Antibody Fv substitutions against a RovC-like DNA-binding domain protein

The target is a bacterial protein containing a DNA-binding domain like that of RovC, a type VI secretion system transcription factor. The modelled site is mostly helical, with a few loop residues near the N-terminus.

Target sequence, possibly a single domain: MSLSGAPSKDTSLVSPSNSLPIKDVAPSEPHVTEYDREHITIYLRLLDAAEDKASWEEAAQIVLGIDPAREPERARRAHETHLARARWLSAKGYRDLLREG

Starting Fv: VH: QITLKESGPTLVKPTQTLTLTCTFSGFSLSTDGVRVSWIRQPPGKALEWLASIRWFRGPANNPSLKSRLTVTKDTSKNQVVLTMTNMDPVDTATYYCARGLYFGGFVLDGIVWGQGTLVTVSS VL: DIQMTQSPSSLSTSVGDRVTITCRASQGIDEYLAWYQQKPGKAPKLLIYAADILESGVASRFSGSGSGTDFTFTISSLQPEDVATYFCQQSYGGPSTFGQGTKLEIK

The predicted pose of the binder on its target:
Amino acid sequence: MSLSGAPSKDTSLVSPSNSLPIKDVAPSEPHVTEYDREHITIYLRLLDAAEDKASWEEAAQIVLGIDPAREPERARRAHETHLARARWLSAKGYRDLLREG
Amino acid sequence: QITLKESGPTLVKPTQTLTLTCTFSGFSLSTDGVRVSWIRQPPGKALEWLASIRWFRGPANNPSLKSRLTVTKDTSKNQVVLTMTNMDPVDTATYYCARGLYFGGFVLDGIVWGQGTLVTVSS
Amino acid sequence: DIQMTQSPSSLSTSVGDRVTITCRASQGIDEYLAWYQQKPGKAPKLLIYAADILESGVASRFSGSGSGTDFTFTISSLQPEDVATYFCQQSYGGPSTFGQGTKLEIK
């Protein structure tokens, strides 16, 4: 609901070209992984959702495509680990992303 | 390859509105992490950031220019448009558009620059 | 706004000399600093970003260092083609701001 200040069920914000399979737990390596490079869109959208103060339920459903009503533990874990990874990438991993595109 | 080009009038009278178009190729504004910025340089002076725009958010404008700036995009034409109201001779400058990157709080505005266009504000 | 103070404002030196230019930020900006080269009548060219990362295709005689408030740009051995004005830019916070530039000439 609060993502981009817009409707709660609008899936037009999720690009099909960036819909590669999402792991239940994001990487925690101290370097940028291929999974990270393949999911840049997800990480950027999670950071935007957090800045807009979206709930983890909304972000998990709209950004990660995991229904928090049906799979609450999976949705929470995926959101929590991917948002933490996005923050690490923003603070530390961005240098690798810039070098390799 | 990535290219950007500024187009618009080169002479504007004081109080008039300036409209400049940045036409680019080799990338899409709809790519996450990409931003396009307008930056100007008065003759012999420092560069000044004016505004930036990205796909999922509205433009960020330099607060020193407040409501004088409007930035819009036309993703289908690969264009970004700068509108600047109430032009004054002090606004005489070379105006550039540039492609940059962002990721969370990290921003880099000037990875690839257009050639620039000199806009002179004079009676 | 974060002010970027560059020094010197101009510099004249000889081919082969080491050149050092500094930027000081009015507050901490982590490593969110870029260096640009601008030749007369041309657009700026990115040389260094994130304080110390060399842009692809840029000669290895260029380097940068620093974090926080004090940043240094170095040309290890000046070449004739390096005659230009050099600028720093912070992108940490507020409106992005540039240093006033250092005009580099050869004696």

All structures and binding outcomes here are computed predictions, with no affinity measurements behind them. H: and L: mark the binder's heavy and light chains, each numbered sequentially, and unprefixed residues belong to the target. Each mutant is made from and compared with the baseline, the best design so far.

The first substitution, H:p.Arg35Tyr, replaces a positive charge in CDR-H1 with an aromatic ring. The starting Fv cannot be placed reliably on the target, so its contacts are unknown. The mutant is predicted to bind more weakly and is no easier to place.

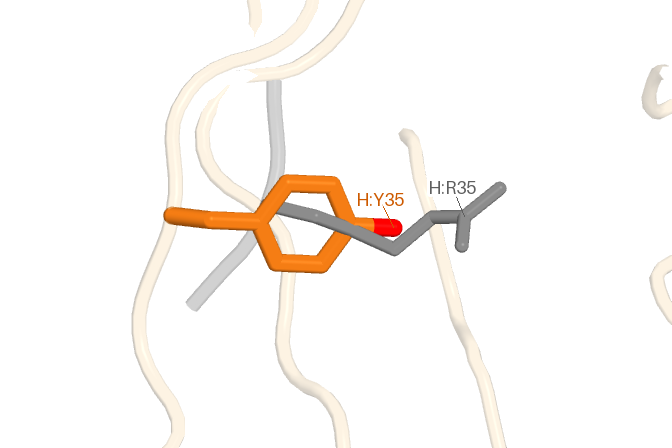
H:p.Arg35Tyr, with the old side chain gray and the new one orange; target residues, otherwise blue, are too distant to draw. Dashes in these pictures mark polar contacts in a single prediction; a bond that most other predictions lack is treated as absent in the text.

H:p.Phe103Trp enlarges an aromatic residue in CDR-H3. Predicted binding weakens, with no dependable pose to show why.

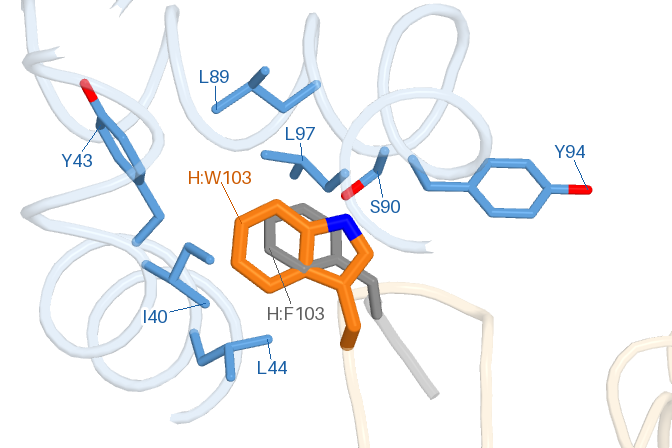
H:p.Phe103Trp with target Ile40, Tyr43, Leu44 and Tyr94.

H:p.Phe103Leu/L:p.Tyr49Trp shrinks that same side chain and enlarges a light-chain framework residue. The pair is expected to bind more weakly, and its placement remains uncertain.

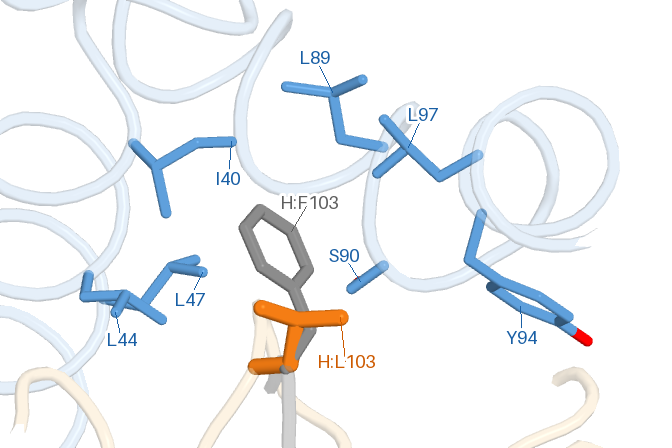
H:p.Phe103Leu with target Ile40, Leu44, Leu47 and Leu89.

H:p.Arg57Ser/H:p.Phe103Leu/L:p.Tyr32Leu/L:p.Asp52Thr removes charges from CDR-H2 and CDR-L2 and rings from CDR-H3 and CDR-L1. Modelled binding is weaker, again without contacts to interpret.

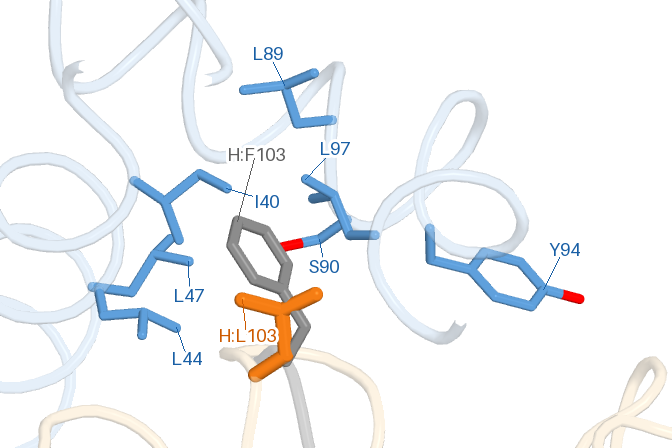
H:p.Phe103Leu with target Leu44, Leu89, Ser90 and Tyr94.

H:p.Asp32His/H:p.Phe106Glu/L:p.Tyr32His/L:p.Asp52Glu puts histidines in CDR-H1 and CDR-L1 and glutamates in CDR-H3 and CDR-L2. This mutant is predicted to bind more weakly. It has no settled pose, and no single substitution can be blamed.

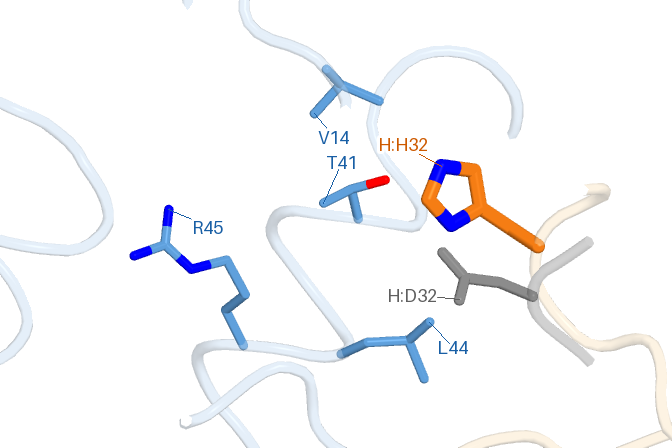
H:p.Asp32His with target Val14, Thr41, Leu44 and Arg45.

H:p.Phe106Tyr/L:p.Asp52Leu adds a hydroxyl in CDR-H3 and makes an acidic CDR-L2 position hydrophobic. The prediction is weaker binding, with the pose unresolved, so the starting Fv is still the baseline.

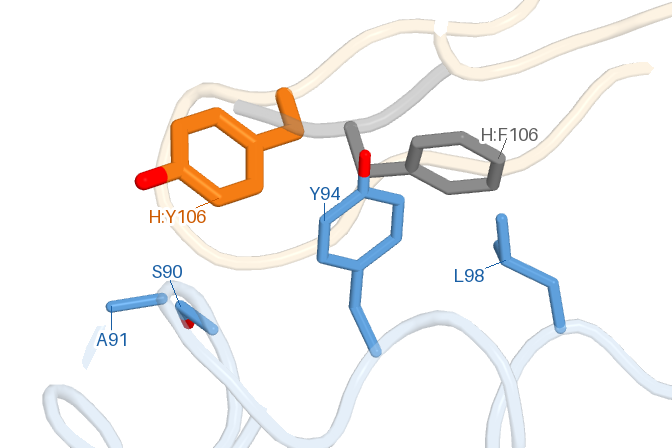
H:p.Phe106Tyr with target Ser90, Ala91, Tyr94 and Leu98.

H:p.Phe56His gives CDR-H2 a smaller, polar ring. The mutant is predicted to bind more tightly and becomes the baseline. A credible pose now emerges, with H:His56 grazing Arg45 and Asp48. Histidine probably suits this charged patch better than a purely hydrophobic ring, although such light contact is only a partial explanation.

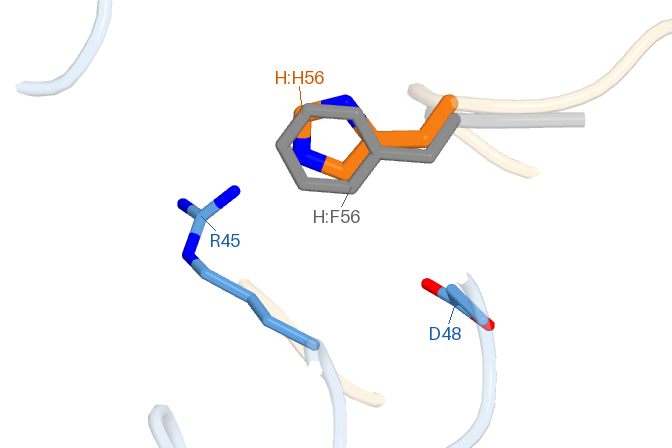
H:p.Phe56His with target Arg45 and Asp48, the old binder overlaid on the new pose.

In H:p.Gly104Glu/L:p.Glu31Asp, both original residues make only glancing contact: the CDR-H3 glycine with Leu44, Leu47 and Ser90, and the CDR-L1 glutamate with Tyr94 and Arg95. Predicted binding is far weaker, and the reliable pose is lost. Forcing a carboxylate against leucines is a plausible cause, though that substitution is not tested alone.

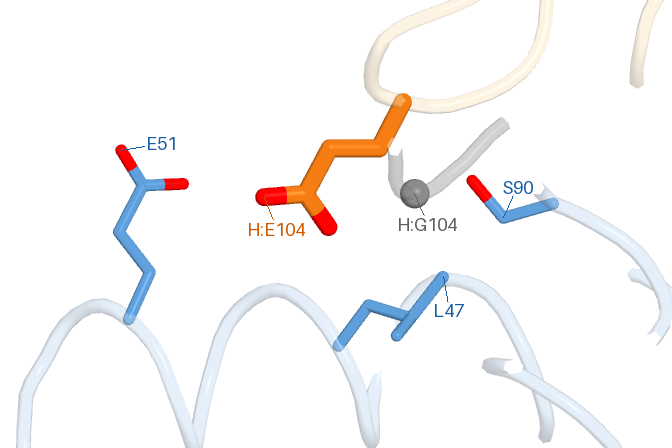
H:p.Gly104Glu with target Leu47, Glu51 and Ser90.

H:p.Ser28Gly/H:p.Asp32Arg/H:p.Gly104Val/H:p.Val112Glu changes the same glycine along with H:Asp32, which hydrogen-bonds to Thr41 and forms a salt bridge with Arg45. The other two positions have no lasting target contact. The mutant is predicted to bind far more weakly and can no longer be placed with confidence. Arginine may repel Arg45 and valine may crowd the CDR-H3 loop, but the effects cannot be separated.

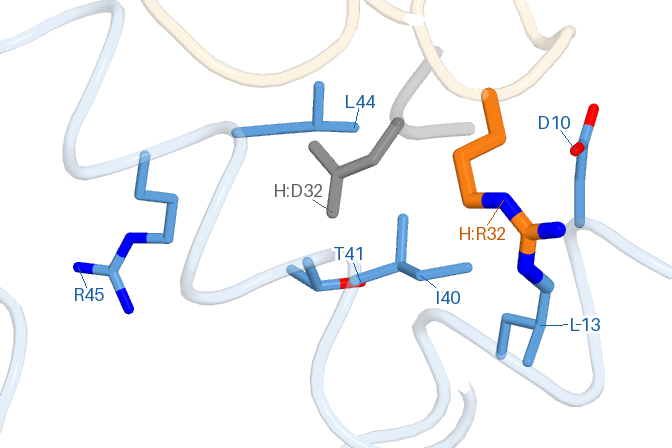
H:p.Asp32Arg with target Asp10, Leu13, Thr41 and Arg45.

L:p.Ile53Phe alters a CDR-L2 residue that rests against Arg95. Tighter binding is predicted, and the substitution is kept. The ring retains Arg95 and also reaches Leu98 and Arg99, while H:Tyr102 gains a hydrogen bond to Asp48. A broad aromatic face likely covers the leucine and the long arginine side chains better than isoleucine does.

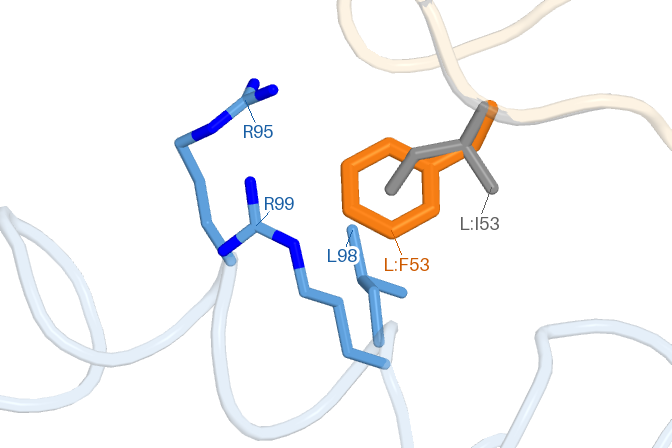
L:p.Ile53Phe with target Arg95, Leu98 and Arg99, the old binder overlaid on the new pose.

H:p.Gly105Pro replaces a CDR-H3 glycine that brushes Ser90. The mutant is expected to bind more weakly and is dropped. Proline packs against Ser90 and the pose shifts, bringing H:Arg57 to Asp48 and L:Ala50 to Tyr94 but breaking the bond from H:Tyr102 to Asp48. The loop may need backbone freedom that proline denies it.

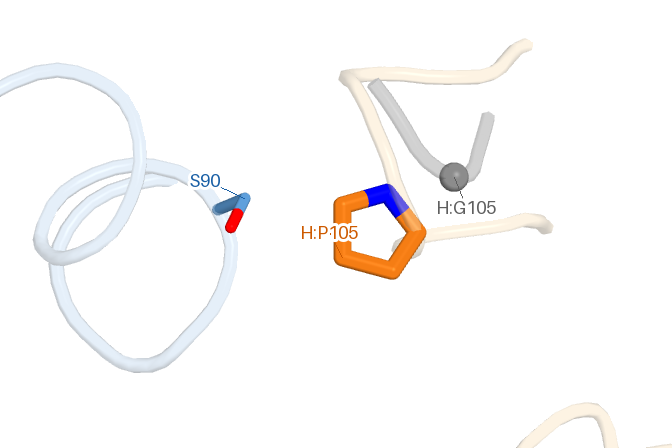
H:p.Gly105Pro with target Ser90.

H:p.Gly58Lys/H:p.Leu101Asp/L:p.Glu31Asp/L:p.Tyr32Arg spans CDR-H2, CDR-H3 and CDR-L1. In the baseline, H:Gly58 has no steady partner and H:Leu101 lies against Leu3. L:Glu31 hydrogen-bonds to Tyr94 and touches Arg95, while L:Tyr32 bonds to the Ser90 backbone and leans on Tyr94. Predicted to bind more tightly, this mutant becomes the baseline.

In its shifted pose, H:Asp101 hydrogen-bonds to Ser2 and Ser4, and H:Phe103 picks up Leu3. L:Asp31 keeps the Tyr94 bond and forms a salt bridge with Arg95. L:Arg32 preserves the tyrosine's contacts and adds a hydrogen bond to Tyr94, whereas H:Lys58 finds no stable partner. Better polar pairing probably helps, but the credit belongs to the set.

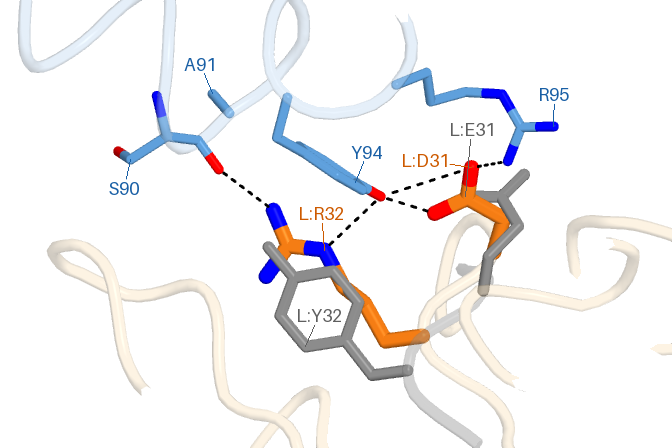
L:p.Glu31Asp/L:p.Tyr32Arg with target Ser90, Ala91, Tyr94 and Arg95.

H:p.Asp32Pro/H:p.Leu108Ile replaces the aspartate that now lies against Leu44 and Arg45, salt-bridging the latter, and a CDR-H3 leucine without steady target contact. Modelled binding tightens, and both substitutions carry forward. H:Pro32 sits against Leu13 and Arg45, while H:Ile108 remains unengaged. In CDR-H2, H:Trp55 gains a hydrogen bond to Asp48, and H:His56 packs against Asp48 and bonds to Asp52. Proline may stiffen CDR-H1 and help seat the neighbouring loop, outweighing the lost salt bridge.

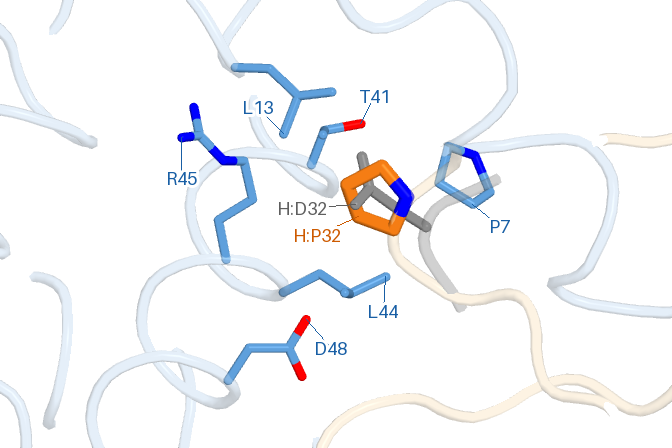
H:p.Asp32Pro with target Leu13, Leu44, Arg45 and Asp48.

H:p.Trp55Tyr exchanges the CDR-H2 ring that hydrogen-bonds to Asp48. Predicted binding is essentially unchanged, and the baseline keeps tryptophan. Tyrosine makes no persistent contact, and Asp52 loses its hydrogen bond with H:His56 and its salt bridge with H:Arg57. These polar links may contribute little net energy, perhaps because water can replace them.

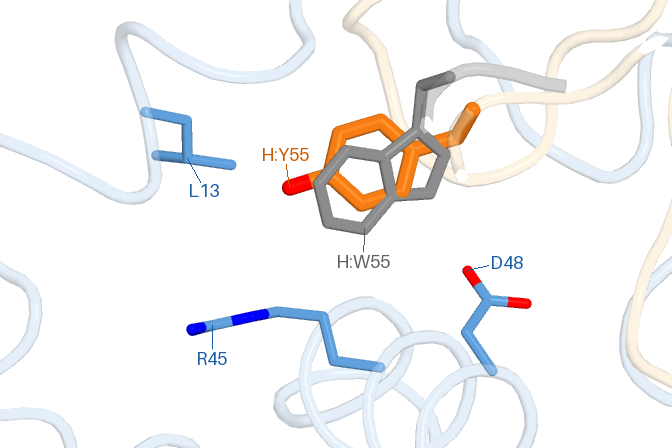
H:p.Trp55Tyr with target Leu13, Arg45 and Asp48.

H:p.Phe103Arg changes the residue nestled among Leu3, Ile40, Tyr43, Leu44, Leu47, Leu89 and Ser90. The mutant is predicted to bind far more weakly and has no trustworthy pose. This largely hydrophobic pocket presumably cannot compensate for burying a charge.

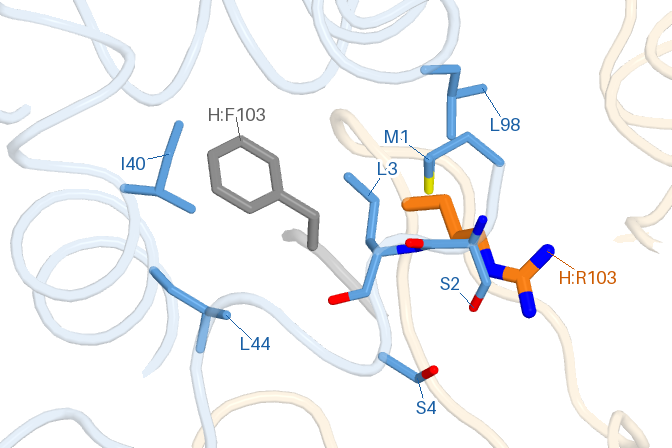
H:p.Phe103Arg overlaid on the earlier pose, with target Leu3, Ile40, Leu44 and Leu98.

H:p.Gly33Tyr/H:p.Trp55Val/H:p.Gly104Phe/L:p.Asp52Val puts rings on two glycines: H:Gly33, which skims Leu44, and H:Gly104, which skims Leu47, Glu51 and Ser90. It also replaces H:Trp55, bonded to Asp48, and L:Asp52, salt-bridged to Arg95. Computed binding is much weaker.

The pose moves, with H:Tyr33 reaching Ala6 and Pro7 and H:Phe104 entering the pocket that holds H:Phe103 in the baseline. Neither valine holds a target contact, and H:Arg54 loses its salt bridge to Glu51. The new packing seems to come at the expense of the surrounding interface.

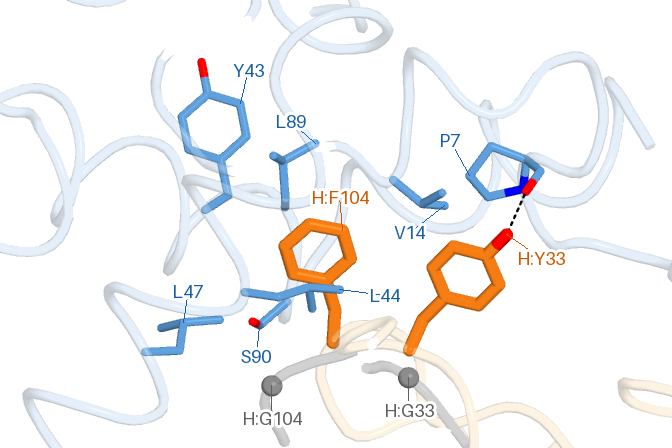
H:p.Gly33Tyr/H:p.Gly104Phe with target Pro7, Tyr43, Leu44, Leu47 and Leu89.

H:p.Phe103Trp/L:p.Tyr49Leu alters the pocket phenylalanine and the framework tyrosine lying against Leu98. The pair is predicted to bind far more weakly, so the baseline stands. L:Leu49 still meets Leu98. Tryptophan reaches Leu97 and bonds to Ser90 through its backbone, but gives up Tyr43, Leu47 and Leu89. Elsewhere, H:Pro32 leaves Arg45 and L:Phe53 leaves Arg95. The larger ring probably fits the pocket poorly, consistent with its effect alone in the starting Fv, though the framework substitution may contribute.

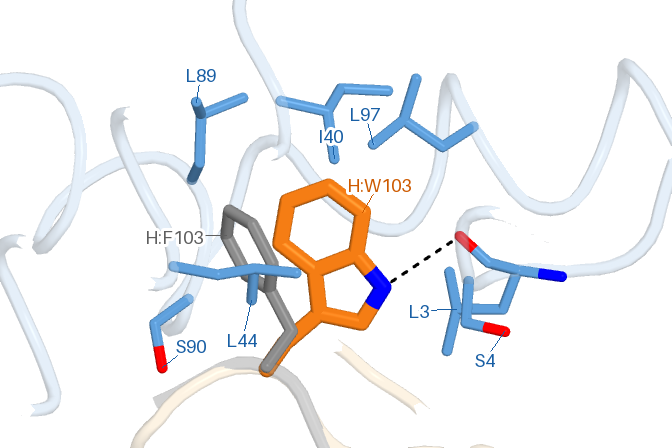
H:p.Phe103Trp with target Leu3, Ile40, Leu44, Ser90 and Leu97.

The best design carries H:p.Asp32Pro/H:p.Phe56His/H:p.Gly58Lys/H:p.Leu101Asp/H:p.Leu108Ile/L:p.Glu31Asp/L:p.Tyr32Arg/L:p.Ile53Phe. It is predicted to bind far more tightly than the starting Fv, with a confidently modelled interface.

Its sequence: VH: QITLKESGPTLVKPTQTLTLTCTFSGFSLSTPGVRVSWIRQPPGKALEWLASIRWHRKPANNPSLKSRLTVTKDTSKNQVVLTMTNMDPVDTATYYCARGDYFGGFVIDGIVWGQGTLVTVSS VL: DIQMTQSPSSLSTSVGDRVTITCRASQGIDDRLAWYQQKPGKAPKLLIYAADFLESGVASRFSGSGSGTDFTFTISSLQPEDVATYFCQQSYGGPSTFGQGTKLEIK

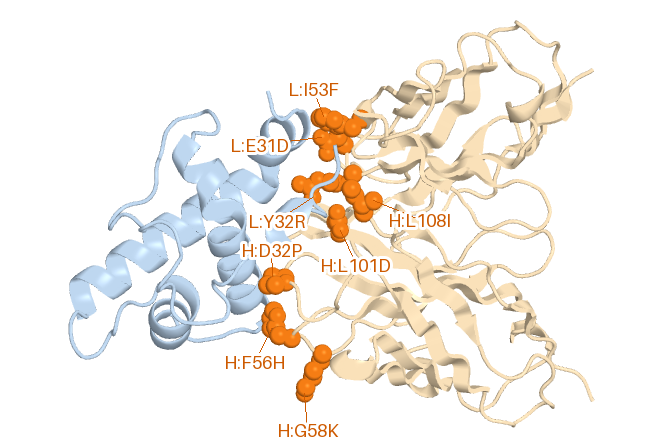
The final complex, with the target pale blue, the binder pale orange and side chains that differ from the start as orange spheres.

The predictions favor a hydrophobic anchor surrounded by matched polar groups. H:Phe103 fills the pocket around Ile40, Leu44, Leu47 and Leu89, flanked by the aromatic H:Tyr102 and H:Phe106, while H:Asp101 bonds to Ser4 and H:Pro32 meets Leu13 and Arg45. The acidic patch of Asp48, Glu51 and Asp52 takes positive charges and hydrogen-bond donors from H:Arg54, H:Trp55, H:His56 and H:Arg57, although tyrosine serves about as well as that tryptophan. Around Tyr94 and Arg95, the favored partners are L:Arg32 and the acidic L:Asp31 and L:Asp52, with the rings of L:Tyr49 and L:Phe53 covering Leu98.

The predictions argue against replacing H:Phe103 with arginine or tryptophan, or H:Gly105 with proline. Leucine in place of H:Phe103, side chains added at H:Gly104, and replacements of H:Phe106 or L:Asp52 also look unfavorable, though that evidence comes only from combined substitutions.